Notebook on a nanobody against the ADP-ribose glycohydrolase OARD1

The target was OARD1, an enzyme that removes ADP-ribose from modified proteins. The binder was a nanobody, a single antibody domain that reaches its target mainly through three loops, CDR1, CDR2 and CDR3. Everything here, structures and outcomes alike, was computed, and nothing was measured at the bench. Binder residues are numbered straight along the chain, not by an antibody scheme.

Target sequence: MAGSPNEDSEGSRITYVKGDLFACPQTDSLVHCISEDCRMGAGIAVLFKKKFGGVQELLNQQKKSGEVAVLKRDGRYIYYLITKKRASHKPTYENLRKSLEAMKSHCLKNGVTDLSMPRIGCGLDRLQWENVSAIIEEVFEATDIRITVYTL

Starting nanobody: QVQLVESVGGLVQPGDSLRLSCAASGPNVPIYNYAWFRQVPGKEREFVSHIFSNGGGIYADSVEGRFTISRDSAKRTVYLQMNTLAPEDTAAYYCAAATRSGGPWYEPERYASWGQGTLVTVSS

Computed backbone of the complex, before any changes:
């Protein structure tokens, strides 16, 4: 049990790239965090809304904090981790972990092997990347899914 | 079979600080995460803090800003620095260790090994 193949071989499954998230490979699925109300009024969520649309489609999924809403665009998935009830609220690490587990499940069922994301939960949401990255590493440890984090 | 031994707790005054330590012995298997829980008699054990293998710490709302978790991987030891103690912090404190990666830090089932507990009393 201890020392799963992914953990021992690399030390980290996350690759960091300085650059524009939206310049990632077109085959990568994308990830960011939003609230249950799908408002997407600030931060990188504004860019996701402009690029992929689908606000009503997301609202129709009726996802709660700790879950994930999904759009399919151009042969890949756009993941919307639902980490808080309203846009003005703060997420919790617990809800982030739950939504990451839900995303992992969807990835495994649908053959997603590559995810590109910003430093989710940080910035305006004020979670600490040290903790968020540790949670991501743990959730995805037993998978072969590659994760790339884009920073400016 | 990892065995955990907490340091001796103590009786302190409100506003005081106290540092707990917990050392692991037994099989030389990786310890991924440590946690501290506490229990007031008649209540369920409650989550206090968790530390990831990279050193990142997560805290219960009631202790955030006052308590700091840290670890020394070479000594296989976890620490809890408790500052600005208040009577509501009186409890038996338990350290816990996870020898598997993953799982929800706030659930006691996450942890395979537990210390015997050490009493911290903050006078009222």
């Amino acid at each position: 049990m201890a020392g799963s193949p992914n953990e021992d071989s690399e030390g980290s499954r996350i690759t960091y790239v300085k650059g524009d998230l939206f310049a990632c490979p077109q085959t990568d699925s994308l990830v960011h965090c939003i609230s249950e109300d799908c408002r997407m009024g600030a931060g990188i969520a504004v860019l996701f809304k402009k690029k992929f649309g689908g606000v009503q489609e997301l609202l129709n999924q009726q996802k709660k904090s700790g879950e994930v809403a999904v759009l399919k665009r151009d042969g890949r998935y756009i993941y919307y981790l639902i980490t808080k009830k309203r846009a003005s609220h703060k997420p919790t690490y617990e809800n982030l972990r739950k939504s990451l587990e839900a995303m992992k499940s969807h990835c495994l069922k649908n053959g997603v092997t590559d995810l590109s994301m910003p430093r989710i939960g940080c910035g305006l949401d004020r979670l600490q990347w040290e903790n968020v990255s540790a949670i991501i590493e743990e959730v995805f440890e037993a998978t072969d899914i590659r994760i790339t984090v884009y920073t400016l | 079979q990892v065995q955990l031994v907490e340091s001796v707790g103590g009786l302190v005054q409100p506003g005081d600080s106290l540092r707990l330590s917990c050392a692991a012995s037994g099989p030389n298997v990786p310890i991924y995460n440590y946690a501290w829980f506490r229990q007031v008699p008649g209540k369920e054990r409650e989550f206090v803090s968790h530390i990831f293998s990279n050193g990142g710490g997560i805290y219960a709302d009631s202790v955030e800003g006052r308590f700091t978790i840290s670890r020394d991987s070479a000594k296989r030891t976890v620490y809890l620095q408790m500052n600005t103690l208040a009577p509501e912090d009186t409890a038996a404190y338990y350290c816990a260790a996870a020898t598997r990666s993953g799982g929800p830090w706030y659930e006691p089932e996450r942890y395979a090994s537990w210390g015997q507990g050490t009493l911290v009393t903050v006078s009222s």

In its modelled pose, the starting design sat on a helical surface of the target made of two stretches: Tyr93, Glu94, Arg97 and Lys98 in one, and Glu130 through Glu141 in the other. This surface mixes greasy patches (Ala134, Ile135, the ring of Tyr93) with many charges. From CDR2, the binder's Phe52 packed on target residues Asn131, Ala134, Ile135 and Glu138, and Ile58 packed on Tyr93 and Asn131. The side chain of Asn54 hydrogen-bonded to the backbone of Glu130, and the backbone of Gly57 hydrogen-bonded to Asn131. From CDR3, Trp105 lay against Tyr93, Glu94, Arg97 and Ile135, with Pro104 on Arg97, Tyr106 on Glu94, and Ser101 hydrogen-bonded to Glu141. CDR1 added a hydrogen bond from Asn33 to Glu138. This design was the first parent, the version against which each trial was compared.

Trial 1 put histidine in place of Asn33 in CDR1 and methionine in place of Thr99 in CDR3. The pair ranked worse than the parent, which stayed as it was. His33 kept the hydrogen bond to the target's Glu138 that Asn33 had made, and position 99 had no steady contact with the target before or after. The binder's Ser101 even gained some packing on Glu138. The contacts therefore do not explain the drop, and it cannot be assigned to either swap.

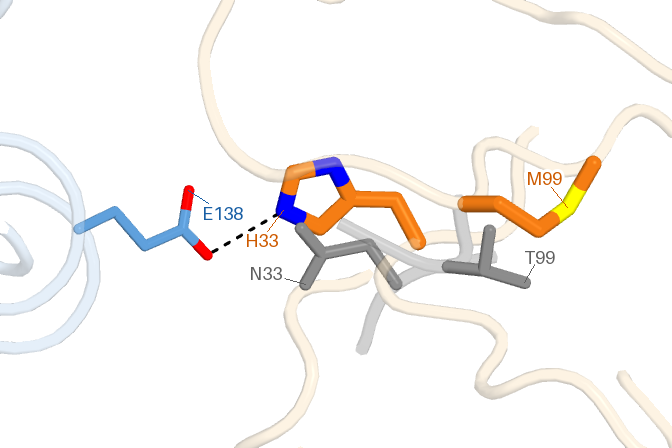
Histidine in place of Asn33 near the target's Glu138, with the old side chain in gray, the new one in orange and the target in blue. These views use one predicted model apiece and draw its polar contacts as dashes; the description keeps to bonds found in a majority of the models.

Trial 2 put leucine in place of Gly103, in the middle of CDR3. The new version was predicted to bind better and became the parent. Position 103 only grazed the target's Arg97, both as glycine and as leucine, but the whole pose shifted. Ser101 now packed on Glu138, while Asn33 lost its hydrogen bond to that residue. The binder's Arg110 also came close to Arg97, a pairing of like charges that would not be expected to help. Leucine's larger, greasy side chain may have favored the new placement of the loop, though its own contacts were too slight to show how.

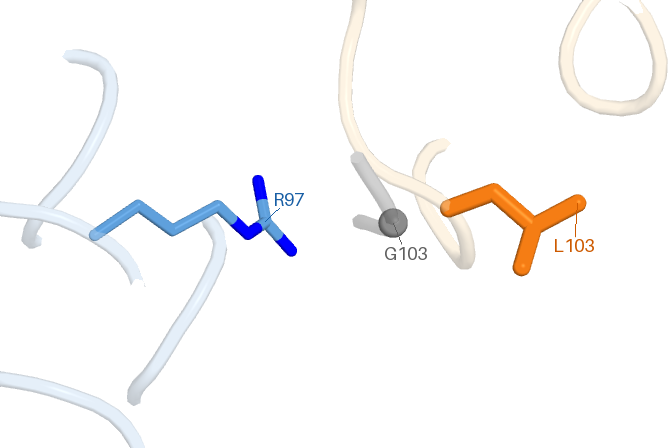
Leucine in place of Gly103, drawn with the target's Arg97.

Trial 3 put histidine in place of Gly57 in CDR2 and arginine in place of Trp105 in CDR3. By the model this version was far less likely to bind, and the parent was kept. In the parent, Trp105 spread over Tyr93, Glu94, Arg97 and Ile135, and the backbone of Gly57 hydrogen-bonded to Asn131. For the variant, the model could not settle on a trustworthy pose, so there are no new contacts to read. One likely problem is that arginine gave up a broad aromatic surface and brought a positive charge toward the target's own Arg97. The histidine may have done harm as well, since the two were not tested apart.

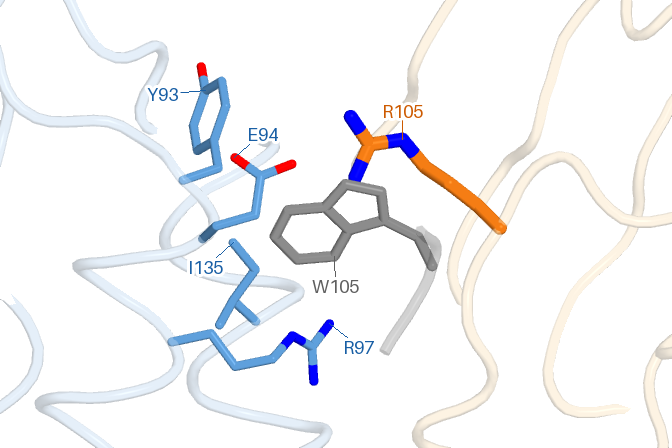
Arginine in place of Trp105, drawn with target residues Tyr93, Glu94, Arg97 and Ile135.

Trial 4 put aspartate in place of Gly56, at the tip of CDR2. It was a far poorer predicted binder than the parent, which did not change. Gly56 had touched Glu130 and Asn131 only lightly, and with aspartate there the model no longer gave a pose it could stand behind. This was a single swap, so the loss belongs to it. A probable reason is charge: aspartate is negative, and so is the neighboring Glu130.

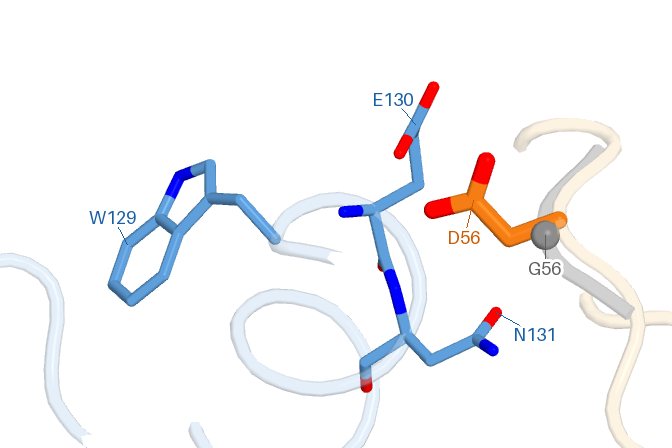
Aspartate in place of Gly56, laid onto the earlier design's pose, with target residues Trp129, Glu130 and Asn131.

Trial 5 put tryptophan in place of Phe52 and tyrosine in place of Asn54, both in CDR2. The result ranked far worse, and the parent carried on unchanged. Phe52 had packed on Asn131, Ala134, Ile135 and Glu138, while the side chain of Asn54 had held the backbone of Glu130 by a hydrogen bond. No reliable pose came back for the double variant. Both new side chains are bulkier than the old ones, so crowding is a reasonable guess, but the trial cannot say which position suffered more.

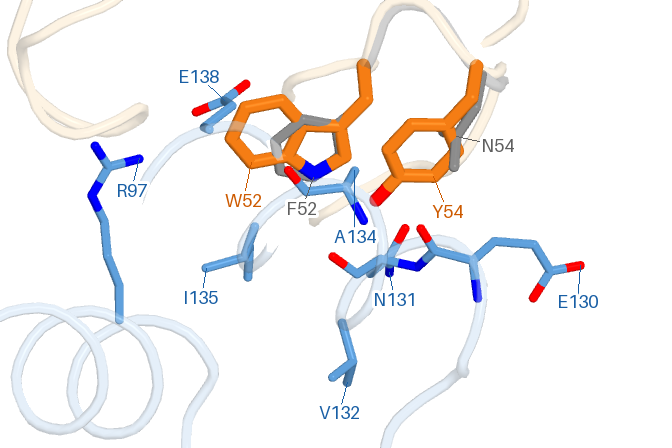
Tryptophan in place of Phe52 and tyrosine in place of Asn54, laid onto the earlier design's pose, with target residues from Arg97 to Glu138.

Trial 6 put phenylalanine in place of Tyr32 in CDR1 and glutamate in place of Tyr106 in CDR3. The model rated this pair far less likely to bind, so neither swap was kept. In the parent, Tyr32 packed on the target's Glu138 and Tyr106 packed on Glu94. The variant's pose was too uncertain to interpret. Phenylalanine is a mild change from tyrosine, whereas glutamate removed an aromatic ring from the interface, which may be the larger cost. That remains an inference, because the swaps came together.

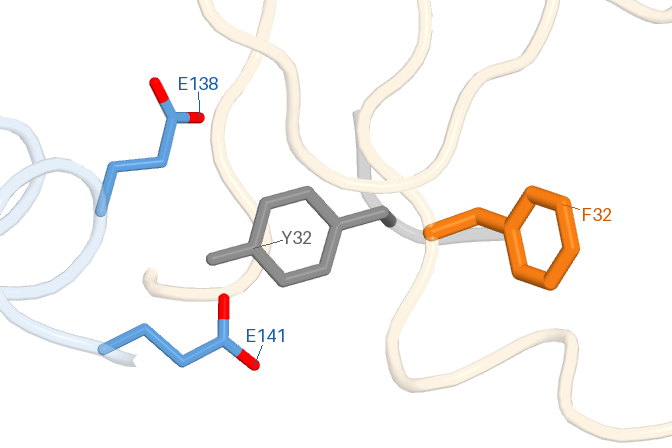
Phenylalanine in place of Tyr32, drawn with target residues Glu138 and Glu141.

Trial 7 put isoleucine in place of Tyr32 and alanine in place of Asn33, side by side in CDR1. This version was predicted to bind better and became the new parent, now carrying Ile32, Ala33 and Leu103. The gain came with fewer contacts, not more. Tyr32 had packed on Glu138, and Ile32 only brushed it; Asn33 had touched Glu138 lightly, and Ala33 had no steady contact at all. The listed contacts do not account for the improvement, and the two swaps share the credit.

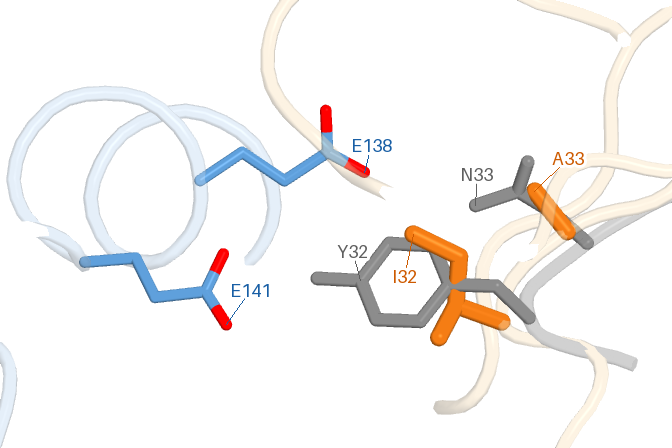
Isoleucine in place of Tyr32 and alanine in place of Asn33, drawn with target residues Glu138 and Glu141.

Trial 8 put tyrosine in place of Phe52 and isoleucine in place of Gly57, both in CDR2. The change ranked far worse, and the parent held its place. Tyr52 gained a hydrogen bond to Glu138 and still packed on Ala134 and Glu138, but the packing on Asn131 and Ile135 was gone. The backbone hydrogen bond from position 57 to Asn131 survived. The pose shifted, and Asn54 lost its hydrogen bond to the backbone of Glu130. It seems the new polar contact did not make up for the lost packing and the lost hydrogen bond, though the share of each swap is unknown.

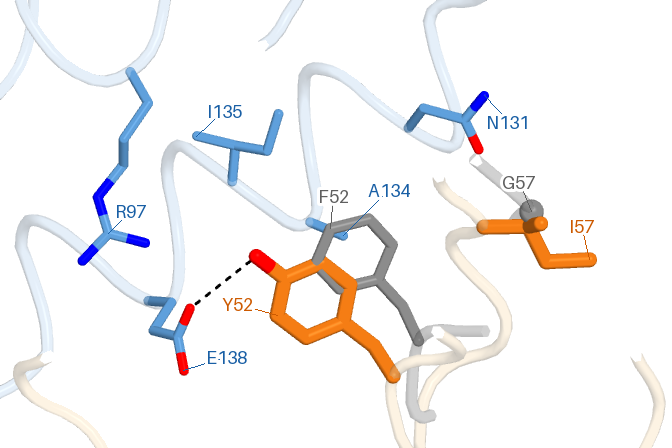
Tyrosine in place of Phe52 and isoleucine in place of Gly57, drawn with target residues Arg97, Asn131, Ala134, Ile135 and Glu138.

Trial 9 put tyrosine in place of Gly102 and leucine in place of Pro108, both in CDR3. The new version was a better predicted binder, and both swaps passed into the parent. Tyr102 grazed Arg97 no more firmly than the glycine had, and position 108 had no steady contact with the target either way. The visible gain was next door, where the binder's Tyr106 now packed on Lys98 as well as Glu94. Which swap mattered could not be told from this trial.

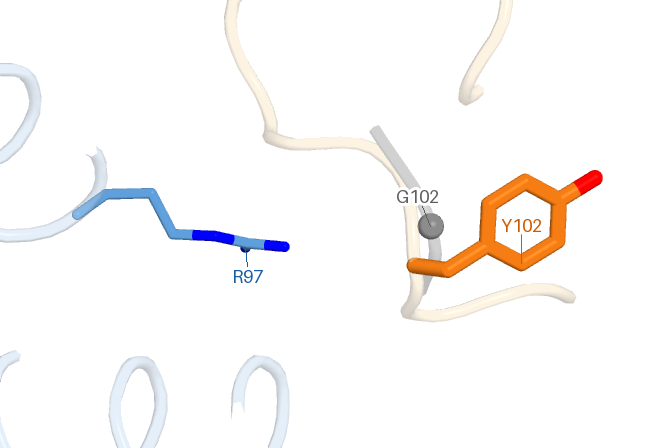
Tyrosine in place of Gly102 near the target's Arg97, with the old binder laid onto the new pose.

Trial 10 put lysine in place of Arg100 and returned position 103 from leucine to glycine. The model predicted far worse binding, and the parent kept both its arginine and its leucine. Position 100 had no steady contact before or after. Leu103 had lightly touched Arg97 and Glu138; Gly103 instead made a backbone hydrogen bond to Arg97, and Tyr106 lost its packing on Lys98. Losing leucine's greasy bulk is a plausible cause, but the lysine was changed at the same time.

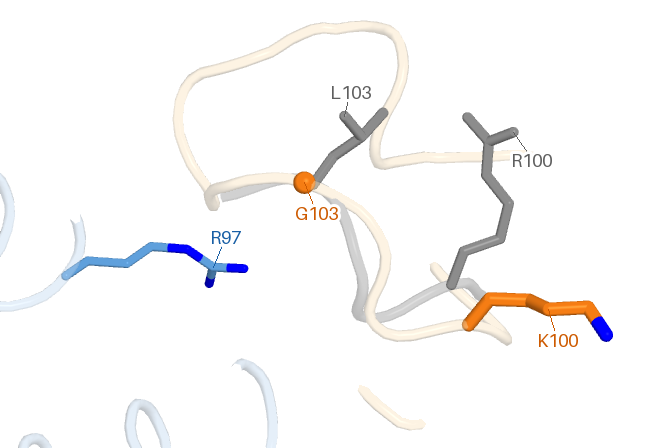
Glycine in place of Leu103 and lysine in place of Arg100, drawn with the target's Arg97.

Trial 11 put alanine in place of Pro27 in CDR1 and lysine in place of Ile58 in CDR2. It ranked far worse than the parent, which was left alone. Pro27 had no steady contact with the target, while Ile58 packed on Tyr93 and Asn131. The model offered no dependable pose for the variant. Lysine swaps a greasy side chain for a charged one at a packed spot, which probably hurt, although the change at Pro27 cannot be cleared.

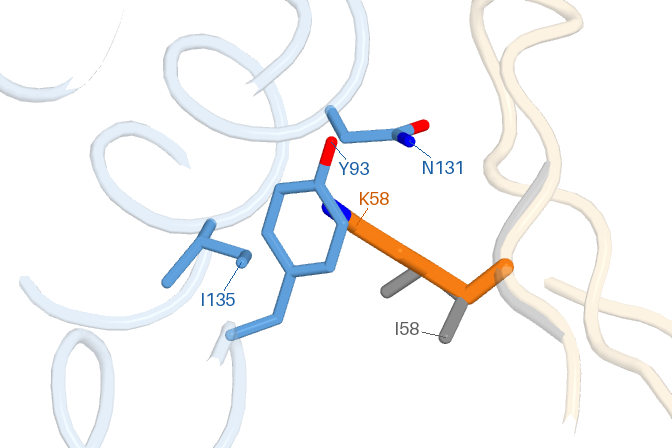
Lysine in place of Ile58, laid onto the earlier design's pose, with target residues Tyr93, Asn131 and Ile135.

Trial 12 put asparagine in place of Arg110, near the end of CDR3. This one swap made the design far less likely to bind, by the model, and the parent stood. Arg110 had formed a salt bridge with Glu138, despite lying close to the like-charged Arg97. Asn110 had no steady contact. Ser101 also lost its backbone hydrogen bond to Arg97, its packing on Glu138 and its hydrogen bond to Glu141. Asparagine carries no charge and cannot replace a salt bridge, which likely explains at least part of the fall.

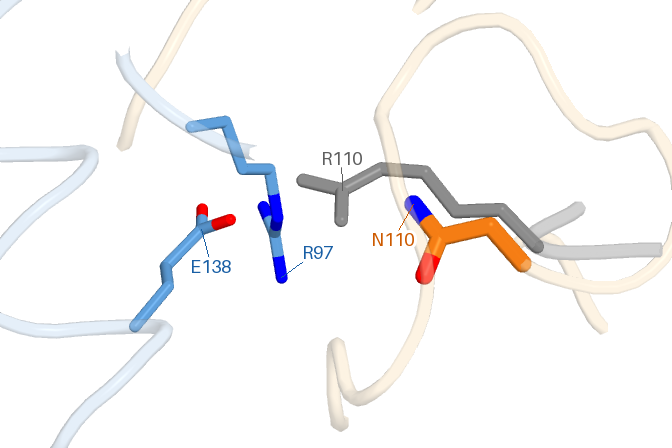
Asparagine in place of Arg110, drawn with target residues Arg97 and Glu138.

Trial 13 returned position 102 from tyrosine to glycine, leaving Leu108 in place. The prediction was about level with the parent, so Tyr102 was retained. Glycine touched Arg97 as lightly as tyrosine had, and Tyr106 lost its packing on Lys98 with no clear penalty. Tyr102 therefore seemed to add little in this setting. That hints that Leu108 carried more of the gain in trial 9, although leucine was never tried there alone.

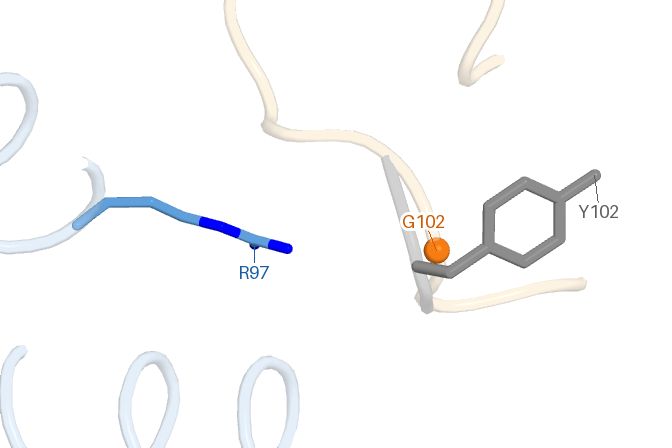
Glycine in place of Tyr102, drawn with the target's Arg97.

Trial 14 put arginine in place of Tyr102 and lysine in place of Tyr106. The pair was a far poorer predicted binder, and the parent was not replaced. On paper Arg102 did well, with a salt bridge to Glu141, packing on the same residue and a backbone hydrogen bond to Arg97. Elsewhere, however, Lys106 only skimmed Glu94, Phe52 no longer packed on Asn131, and Ser101 lost both its backbone hydrogen bond to Arg97 and its packing on Glu138. The new salt bridge apparently did not repay those losses, which included an aromatic ring at position 106.

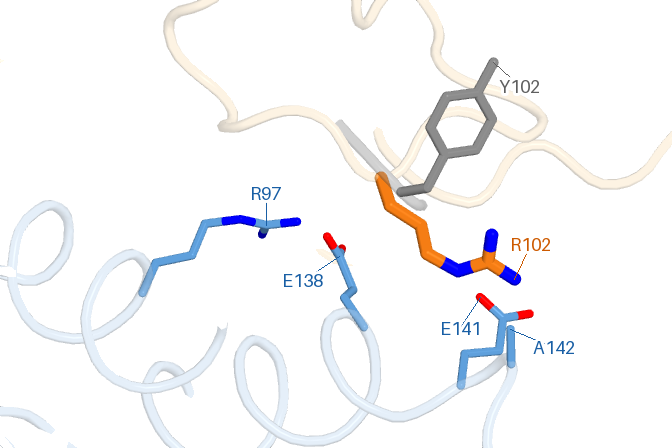
Arginine in place of Tyr102, drawn with target residues Arg97, Glu138, Glu141 and Ala142.

Trial 15 put glycine in place of Leu103, this time with no other change. It ranked far worse, and the parent remained. Gly103 still lightly touched Arg97 and Glu138, but Ser101 lost its backbone hydrogen bond to Arg97 and Tyr106 lost its packing on Lys98. Trial 13 had shown that second loss without a clear penalty, so it is unlikely to be the main cause here. Leucine's greasy bulk seems to support the loop in a way its own slight contacts do not reveal.

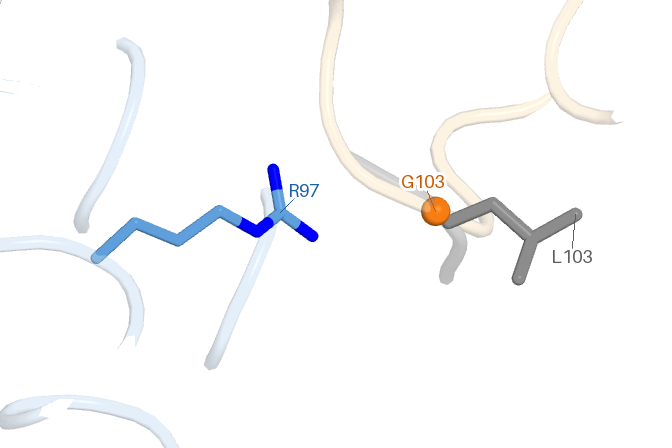
Glycine in place of Leu103, drawn with the target's Arg97.

The best design overall was the parent that came out of trial 9. It differs from the start by Ile32, Ala33, Tyr102, Leu103 and Leu108, and it ranked far better than the start, with a confidently predicted interface.

Final nanobody: QVQLVESVGGLVQPGDSLRLSCAASGPNVPIIAYAWFRQVPGKEREFVSHIFSNGGGIYADSVEGRFTISRDSAKRTVYLQMNTLAPEDTAAYYCAAATRSYLPWYELERYASWGQGTLVTVSS

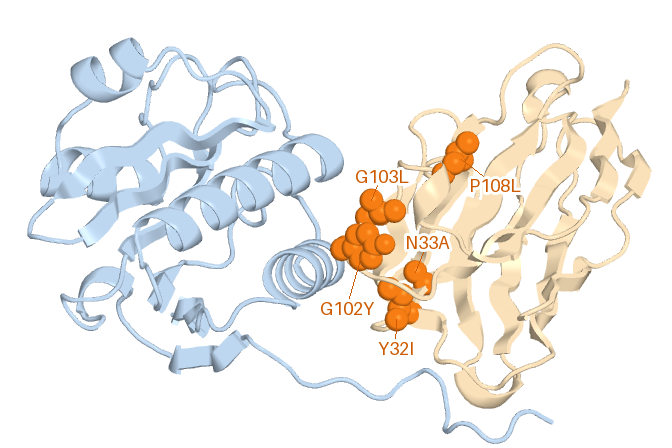
The whole final complex, with the target in pale blue, the binder in pale orange and the side chains that differ from the start as orange spheres.

What this target wants from a binder, as far as the predictions go, is greasy and aromatic packing between its two helical stretches, framed by a few well-placed polar contacts. At position 52 they favor phenylalanine over the tryptophan and tyrosine tried, at 58 isoleucine over lysine, and at 105 tryptophan over arginine, though each of those swaps was tested with a partner. Tyrosine at 106 is favored over glutamate or lysine, with the same doubt. Asn54 is best kept for its hydrogen bond to the backbone of Glu130, and glycine at 57 for now, since both replacements there came in failing pairs.

The firmest lessons come from single swaps. Leucine at 103 is favored over glycine, both when it was added and when it was removed. Arginine at 110 is favored for its salt bridge to Glu138, and aspartate at 56, beside Glu130, is to be avoided. Position 102 tolerates glycine or tyrosine equally well. In CDR1, isoleucine at 32 with alanine at 33 is favored as a pair, for reasons the contacts do not show. More broadly, the predictions warn against trading packing for a new charge or hydrogen bond: Tyr52 and Arg102 each gained a polar contact in versions that ranked far worse.